Designing a minibinder against a tautomerase-like protein

The binder covers a surface built from a β-strand near the target's N-terminus, the helix beside it and a second helical patch across the strand. The target is a 4-oxalocrotonate tautomerase-like domain-containing protein from the Terrabacteria group.

Target sequence: MPYIDIKCFPRPEEAGKEIVEKINQVLIDTWGCPQEAVSISLEMVAPEDWDEQVKIPEMDARDDTMMILHGEKRF

Starting binder, 93 residues: SLDDVLAQLRYLLRRLLAALLAGADVDEADESYDEENDVYIYTRIVIERDPDSEEEDPAGGRIARIDLLYGDLFIRITLDVADVRALIDRANQ

Modelled complex:
Amino acid sequence: MPYIDIKCFPRPEEAGKEIVEKINQVLIDTWGCPQEAVSISLEMVAPEDWDEQVKIPEMDARDDTMMILHGEKRF
Amino acid sequence: SLDDVLAQLRYLLRRLLAALLAGADVDEADESYDEENDVYIYTRIVIERDPDSEEEDPAGGRIARIDLLYGDLFIRITLDVADVRALIDRANQ
């Protein structure tokens, strides 16, 4: 079952619902998944927390300094 | 814009599906900068074997993932490759 995890800067609740709804529809339209198979989470992350919670762990921070080594994390 | 995010996502979903149908492993990442909108874009498509799988069937031990970072929005899609075929079959029933 597909799991969709969404993180974004804070915004009004209605804007967050729109993002979730539209992403859900694109997945269904493109892959033909039944609606009951899709799970979506949305977390709003403050801009000052973005690098720590999103960019570094999600983007593979090999280009970041030597702060992330095999087996050693700085968070 | 959200429309641009959805277009990127649709493209990534189609590329992932094509790789799944071909039975190929993939790990492709791209970075770009949209100067017109001042937006940083990062994408990654990954299909790889689950190192802990005991399945003899190559398709049974594979995980697919999409990462899309578009400015202040990050989307990660994760699924077991074996589930993709089953999901499509159920939708067609």
């Amino acid at each position: 079952m597909p799991y969709i995890d969404i993180k974004c800067f804070p915004r009004p609740e209605e804007a967050g619902k729109e993002i979730v709804e539209k992403i859900n529809q694109v997945l269904i339209d493109t892959w033909g998944c039944p609606q009951e198979a899709v799970s979506i989470s949305l977390e709003m992350v403050a801009p000052e927390d973005w690098d720590e919670q999103v960019k570094i762990p999600e983007m593979d921070a090999r280009d970041d300094t030597m702060m992330i080594l095999h087996g050693e994390k700085r968070f | 814009s959200l429309d641009d995010v959805l277009a990127q996502l649709r493209y990534l979903l189609r590329r992932l599906l094509a790789a799944l149908l071909a039975g190929a492993d993939v790990d492709e990442a791209d970075e770009s900068y949209d100067e017109e909108n001042d937006v940083y874009i990062y994408t990654r498509i990954v299909i790889e074997r689950d190192p802990d799988s005991e399945e003899e069937d190559p398709a049974g031990g594979r995980i697919a993932r999409i990462d899309l970072l578009y400015g202040d929005l990050f989307i990660r899609i994760t699924l077991d490759v074996a589930d993709v075929r089953a999901l499509i079959d159920r939708a067609n029933q």

The binder's fourth strand pairs with the target strand from Tyr3 to Lys7, while its first helix lies against target Ile23, Val26 and Trp31. Each round mutates the template, the best binder so far. All structures and outcomes are computed, with each change judged by how a structure prediction model rates the interface.

Problem. What does Leu73Ile+Arg76Lys do in the fourth strand?

Solution. Predicted binding is unchanged. Residue 73 still only grazes the target, and lysine keeps arginine's salt bridge to target Glu58, as its matching charge allows. The starting binder remains the template.

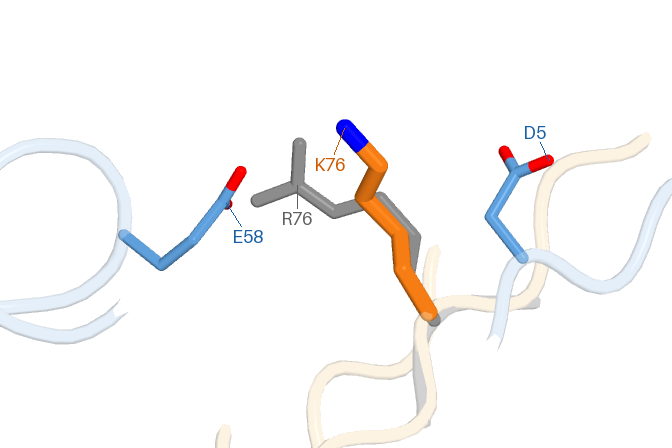
Arg76Lys beside target Asp5 and Glu58, with the old side chain gray, the new one orange and target residues blue. In every panel, a dashed line is a polar contact in that particular model; the text counts only contacts that most of the models share.

Problem. How does Leu16Met+Phe74Glu fare?

Solution. It is predicted to be neutral and is not kept. In the first helix, Met16 inherits leucine's contact with target Trp31. Glu74 still lies against target Trp50 and Val54 and adds hydrogen bonds to the backbone of target Lys55 and Ile56, perhaps compensating for the lost ring.

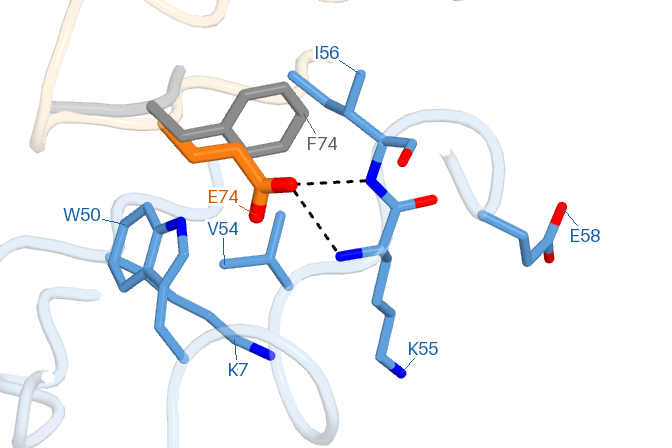
Phe74Glu with target Trp50, Val54, Lys55 and Ile56.

Problem. What follows from Tyr42Phe+Leu73Val?

Solution. Predicted affinity holds level, so the template stays. In the second strand, Phe42 reaches target Met59 and Arg62, where tyrosine had no steady partner. Val73, like leucine, only brushes the target.

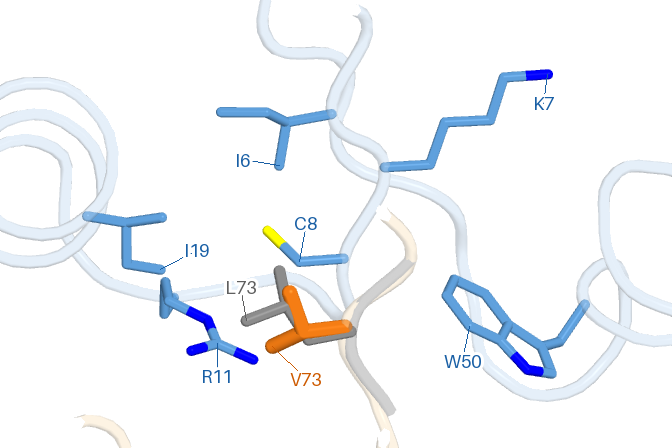
Leu73Val near target Ile6, Cys8 and Ile19.

Problem. What about Leu9Tyr+Leu79Ile, in the first helix and fourth strand?

Solution. The pair is predicted to be neutral and is dropped. Tyr9 keeps leucine's contacts with target Ile23 and Val26 and adds a hydrogen bond to the former's backbone. Ile79 still meets target Pro2 and Trp31, and now Met1. Extra contacts need not improve a design.

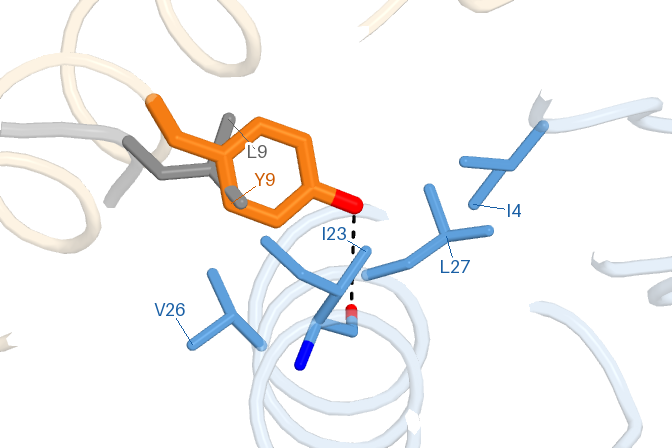
Leu9Tyr with target Ile23 and Val26.

Problem. How does the fourth strand respond to Phe74Ile+Arg76Lys?

Solution. Predicted affinity is lower, and the template stands. Ile74 retains target Trp50 and Val54, but Lys76 forms no salt bridge to target Glu58, and binder Leu69 loses target Trp50. Since round 1 tolerated Lys76, the branched isoleucine is the likelier cause.

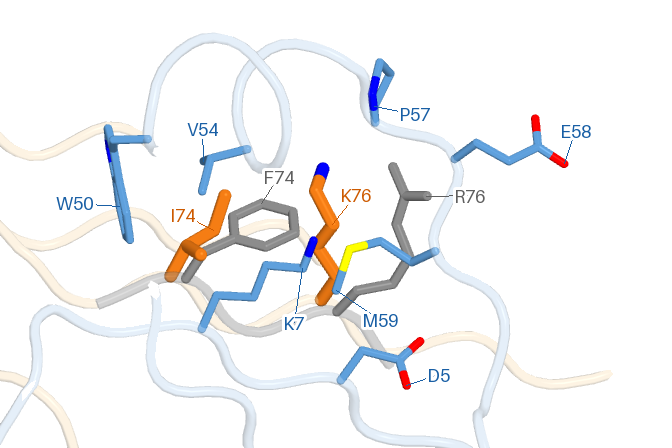
Phe74Ile+Arg76Lys with target Trp50, Val54 and Glu58.

Problem. What is the effect of Leu2Ala+Asp30Val?

Solution. It is expected to enhance affinity and becomes the template. At the start of the first helix, Ala2 gives up leucine's contacts with target Glu18, Ile19 and Lys22. Residue 30, in the first strand, has no steady target contact before or after. Binder Tyr42 gains a hydrogen bond to target Glu58, but the contacts do not clearly explain the gain or assign it to either mutation.

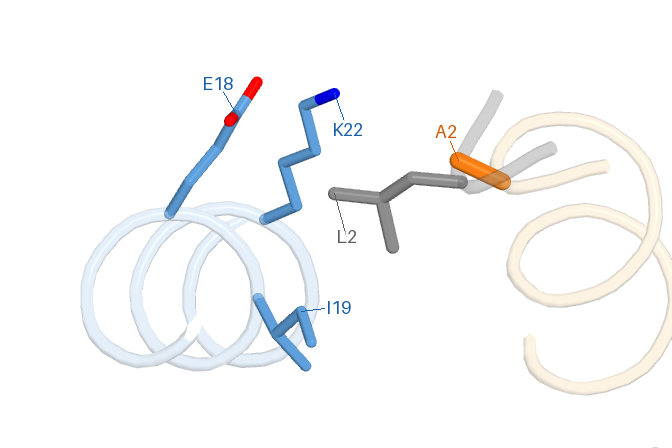
Leu2Ala near target Glu18, Ile19 and Lys22.

Problem. What happens with two larger side chains, Leu73Trp+Ala91Tyr?

Solution. Predicted binding is reduced, so both are discarded. Trp73 presses on target Ile6, Cys8, Arg11 and Ile19, and Tyr91, in the second helix, on target Gly32. Their predecessors only skimmed these sites, so the added bulk may strain the fit.

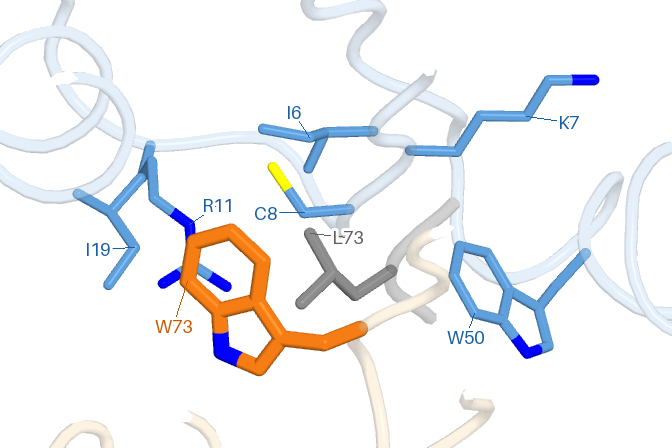
Leu73Trp with target Ile6, Cys8, Arg11 and Ile19.

Problem. And Ile66Tyr+Ile77Trp, in the third and fourth strands?

Solution. This variant is far inferior by the score and is rejected. In the template, Ile77 rests on target Ile4 and Trp31, and Ile66 grazes the same tryptophan. The variant cannot be placed reliably on the target, possibly because one or both rings overfill this space.

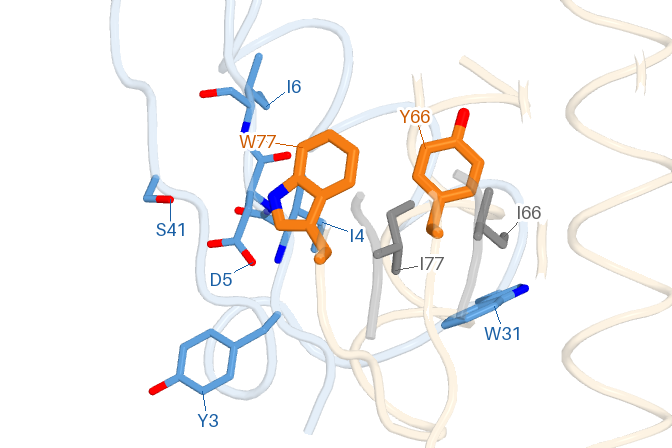
Ile66Tyr+Ile77Trp overlaid on the template's pose, near target Ile4 and Trp31.

Problem. What does Leu13Met+Leu73Ile bring?

Solution. Predicted binding is unchanged, as is the template. In the first helix, the similarly nonpolar Met13 preserves leucine's contacts with target Val26, Leu27, Thr30 and Trp31. Ile73 settles against target Ile6, Cys8 and Ile19, while binder Tyr42 loses target Glu58.

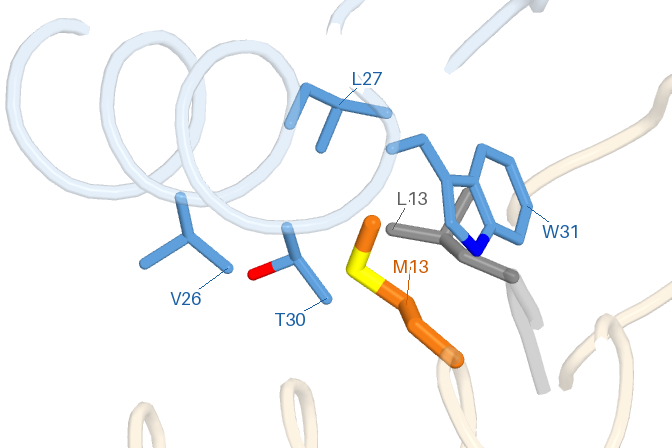
Leu13Met with target Val26, Leu27, Thr30 and Trp31.

Problem. How does Leu69Arg+Gly71Leu fare, in the third strand and following loop?

Solution. It is predicted to be deleterious and is not adopted. Leu69 sat against target Trp50 and Ile56, whereas Arg69 only brushes target Trp50 and Met59. Leu71 loses glycine's light touch on that tryptophan. A charge may suit this nonpolar patch poorly, or the loop may need glycine's flexibility.

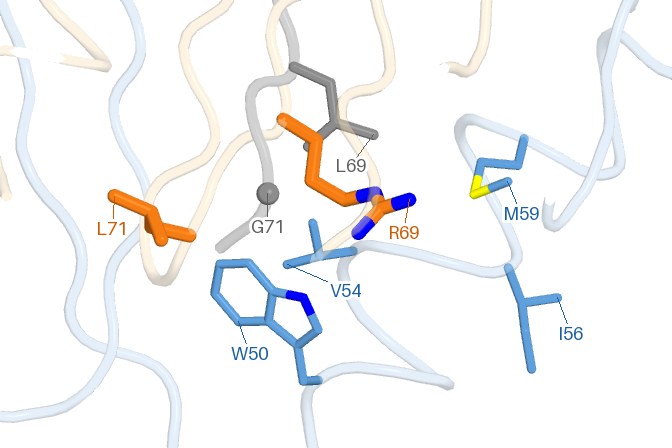
Leu69Arg+Gly71Leu near target Trp50, Ile56 and Met59.

Problem. What comes of Leu6Ala+Gly71Leu?

Solution. This pair is expected to reduce affinity, leaving the template in place. In the first helix, Ala6 keeps target Lys22 but no longer reaches Ile23 or Val26. Leu71 again finds no steady partner. Its presence in both this round and round 10 makes it suspect, although it is never tested alone.

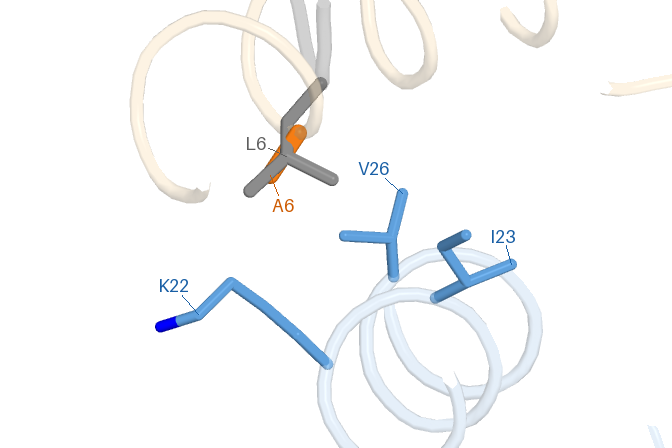
Leu6Ala with target Lys22, Ile23 and Val26.

Problem. What do the two tyrosines of Leu9Tyr+Phe74Tyr do?

Solution. Predicted affinity is about the same, and neither is kept. Tyr74 retains target Trp50 and Val54 and adds a hydrogen bond to target Glu58. Tyr9 behaves as before, but binder Leu6 loses target Ile23 and Val26, so gains and losses may cancel.

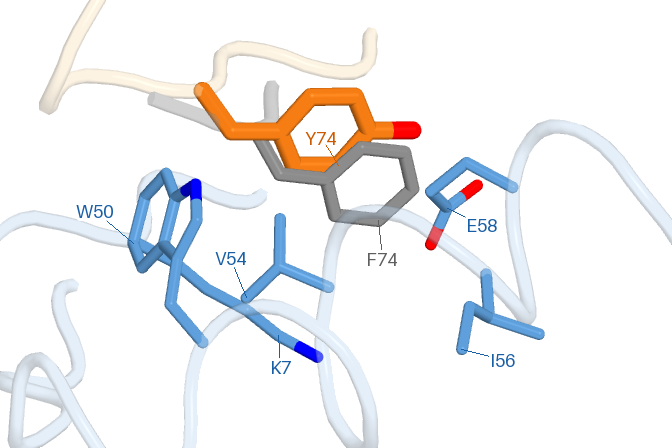
Phe74Tyr with target Trp50, Val54 and Glu58.

Problem. Does Leu17Met+Arg44Lys alter the picture?

Solution. It is predicted to be neutral, and the template stays. Met17 takes over the first helix's Leu17 contact with target Trp31. In the second strand, Lys44 loses only arginine's faint contact with target Glu58.

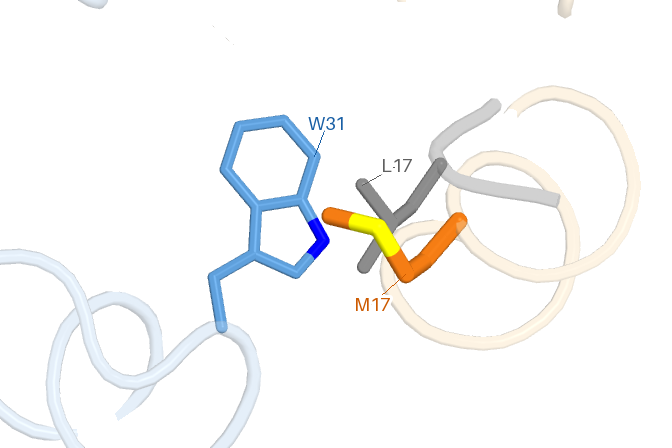
Leu17Met beside target Trp31.

Problem. What happens with an asparagine in each helix, Leu13Asn+Asp83Asn?

Solution. Predicted binding is unchanged, and the pair is set aside. Asn13 loses target Val26 and Leu27 but stays against Thr30 and Trp31, hydrogen-bonding to the latter. Asn83 drops aspartate's hydrogen bond to the backbone of target Met1. Binder Leu20, Ile75 and Ile77 gain nonpolar contacts, which may compensate.

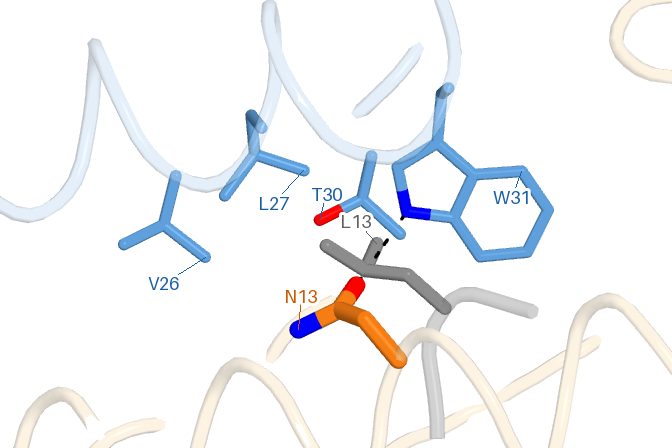
Leu13Asn with target Val26, Leu27, Thr30 and Trp31.

Problem. How does the first helix take Leu9Gln+Leu13Arg?

Solution. Predicted affinity is far lower, and the variant is rejected. No dependable binding arrangement emerges. The two leucines covered the target helix from Ile23 to Trp31. As round 14 tolerated asparagine at 13, the trouble may be arginine's size and charge, or making both positions polar together.

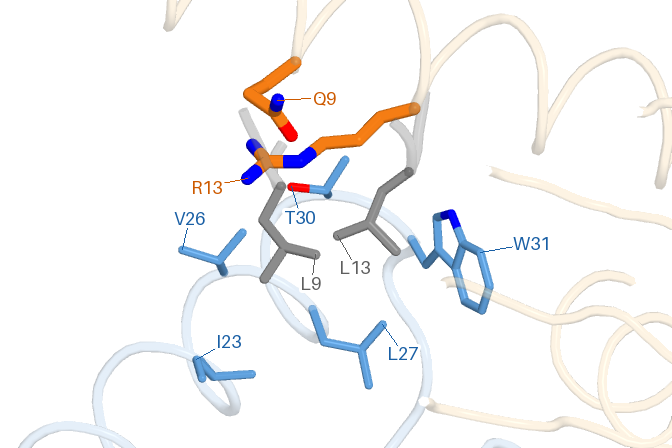
Leu9Gln+Leu13Arg overlaid on the template's pose, near target Ile23, Val26 and Trp31.

Problem. What results from Leu13Met+Arg76Lys?

Solution. Predicted binding is improved, and this becomes the template. Met13 keeps leucine's contacts, and binder Ile66 now rests on target Trp31. Lys76 lies against target Asp5 and forms a salt bridge to target Glu58, which Arg76 no longer made in the previous template. Each mutation appeared in a neutral pair earlier, so the benefit may depend on their combination or on the background.

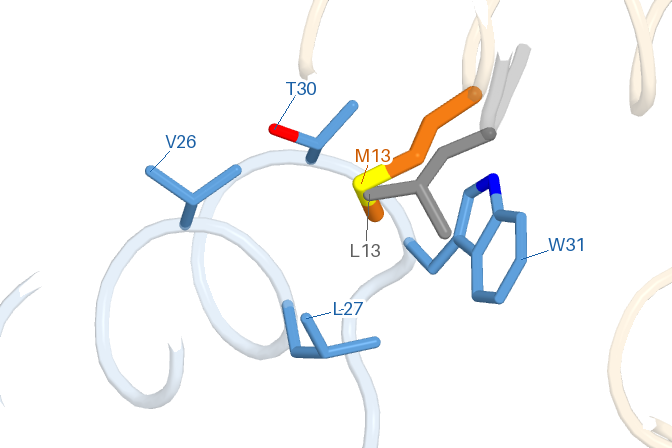
Leu13Met against target Val26, Leu27, Thr30 and Trp31.

Problem. What does Phe74Lys+Leu79Ile do?

Solution. It is predicted to be strongly deleterious and is discarded. Lys74 stays against target Trp50 and Val54 but loses phenylalanine's contact with target Glu58. Ile79 keeps leucine's contacts and was tolerated in round 4, which points toward the lysine. Since glutamate was tolerated at 74, a positive charge near target Lys7 may be the problem.

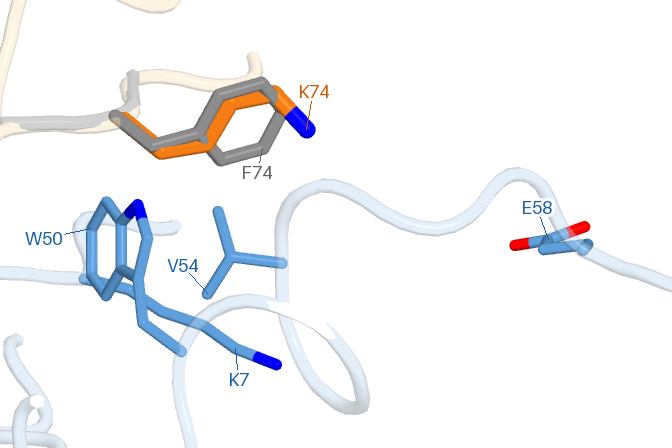
Phe74Lys with target Lys7, Trp50, Val54 and Glu58.

Problem. What is the outcome of Leu9Val+Arg90Lys?

Solution. Predicted affinity is essentially unchanged, so the template stays. The shorter Val9 only grazes target Ile23 and Val26. In the second helix, Lys90 still touches target Gly32 but loses arginine's hydrogen bond to its backbone. Neither weakened contact appears essential.

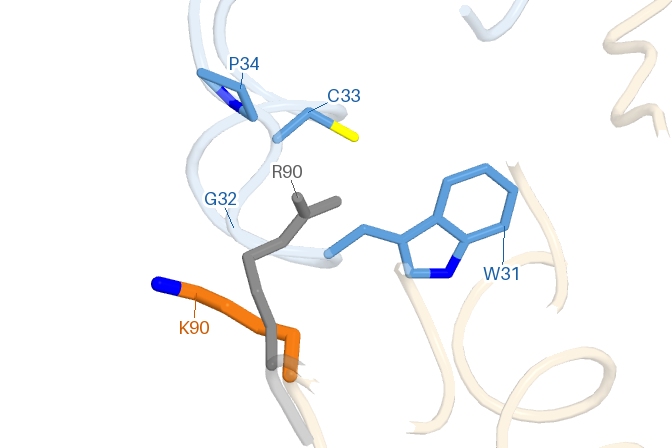
Arg90Lys near target Trp31, Gly32 and Cys33.

The best design is that of round 16, carrying Leu2Ala+Leu13Met+Asp30Val+Arg76Lys. Its interface is modelled with confidence, and its predicted affinity is far higher than the starting binder's.

Final binder: SADDVLAQLRYLMRRLLAALLAGADVDEAVESYDEENDVYIYTRIVIERDPDSEEEDPAGGRIARIDLLYGDLFIKITLDVADVRALIDRANQ

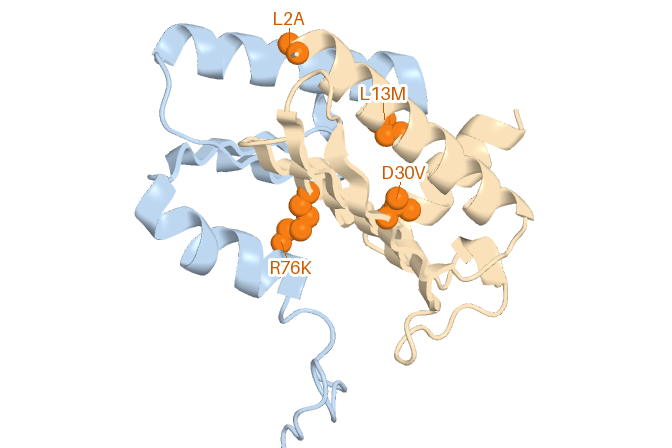
The final complex, with the target pale blue, the binder pale orange and side chains that differ from the start as orange spheres.

The predictions favor a binder whose residues 72, 74, 76 and 78 pair through their backbones with target Phe9, Lys7, Asp5 and Tyr3. Around this seam they favor medium-sized nonpolar side chains: binder 6, 9, 13, 16 and 17 along the target helix, 66, 77 and 79 by target Trp31, and 69 on target Trp50. Position 74 does well with phenylalanine or tyrosine and tolerates glutamate. Methionine at 13 with lysine at 76, facing target Glu58, gives the best predicted result, while position 2 needs no large side chain.

Because all mutations came in pairs, the warnings are tentative. The predictions disfavor lysine or isoleucine at 74, leucine in place of Gly71, large rings at 66 and 77 or at 73 and 91, and glutamine at 9 together with arginine at 13.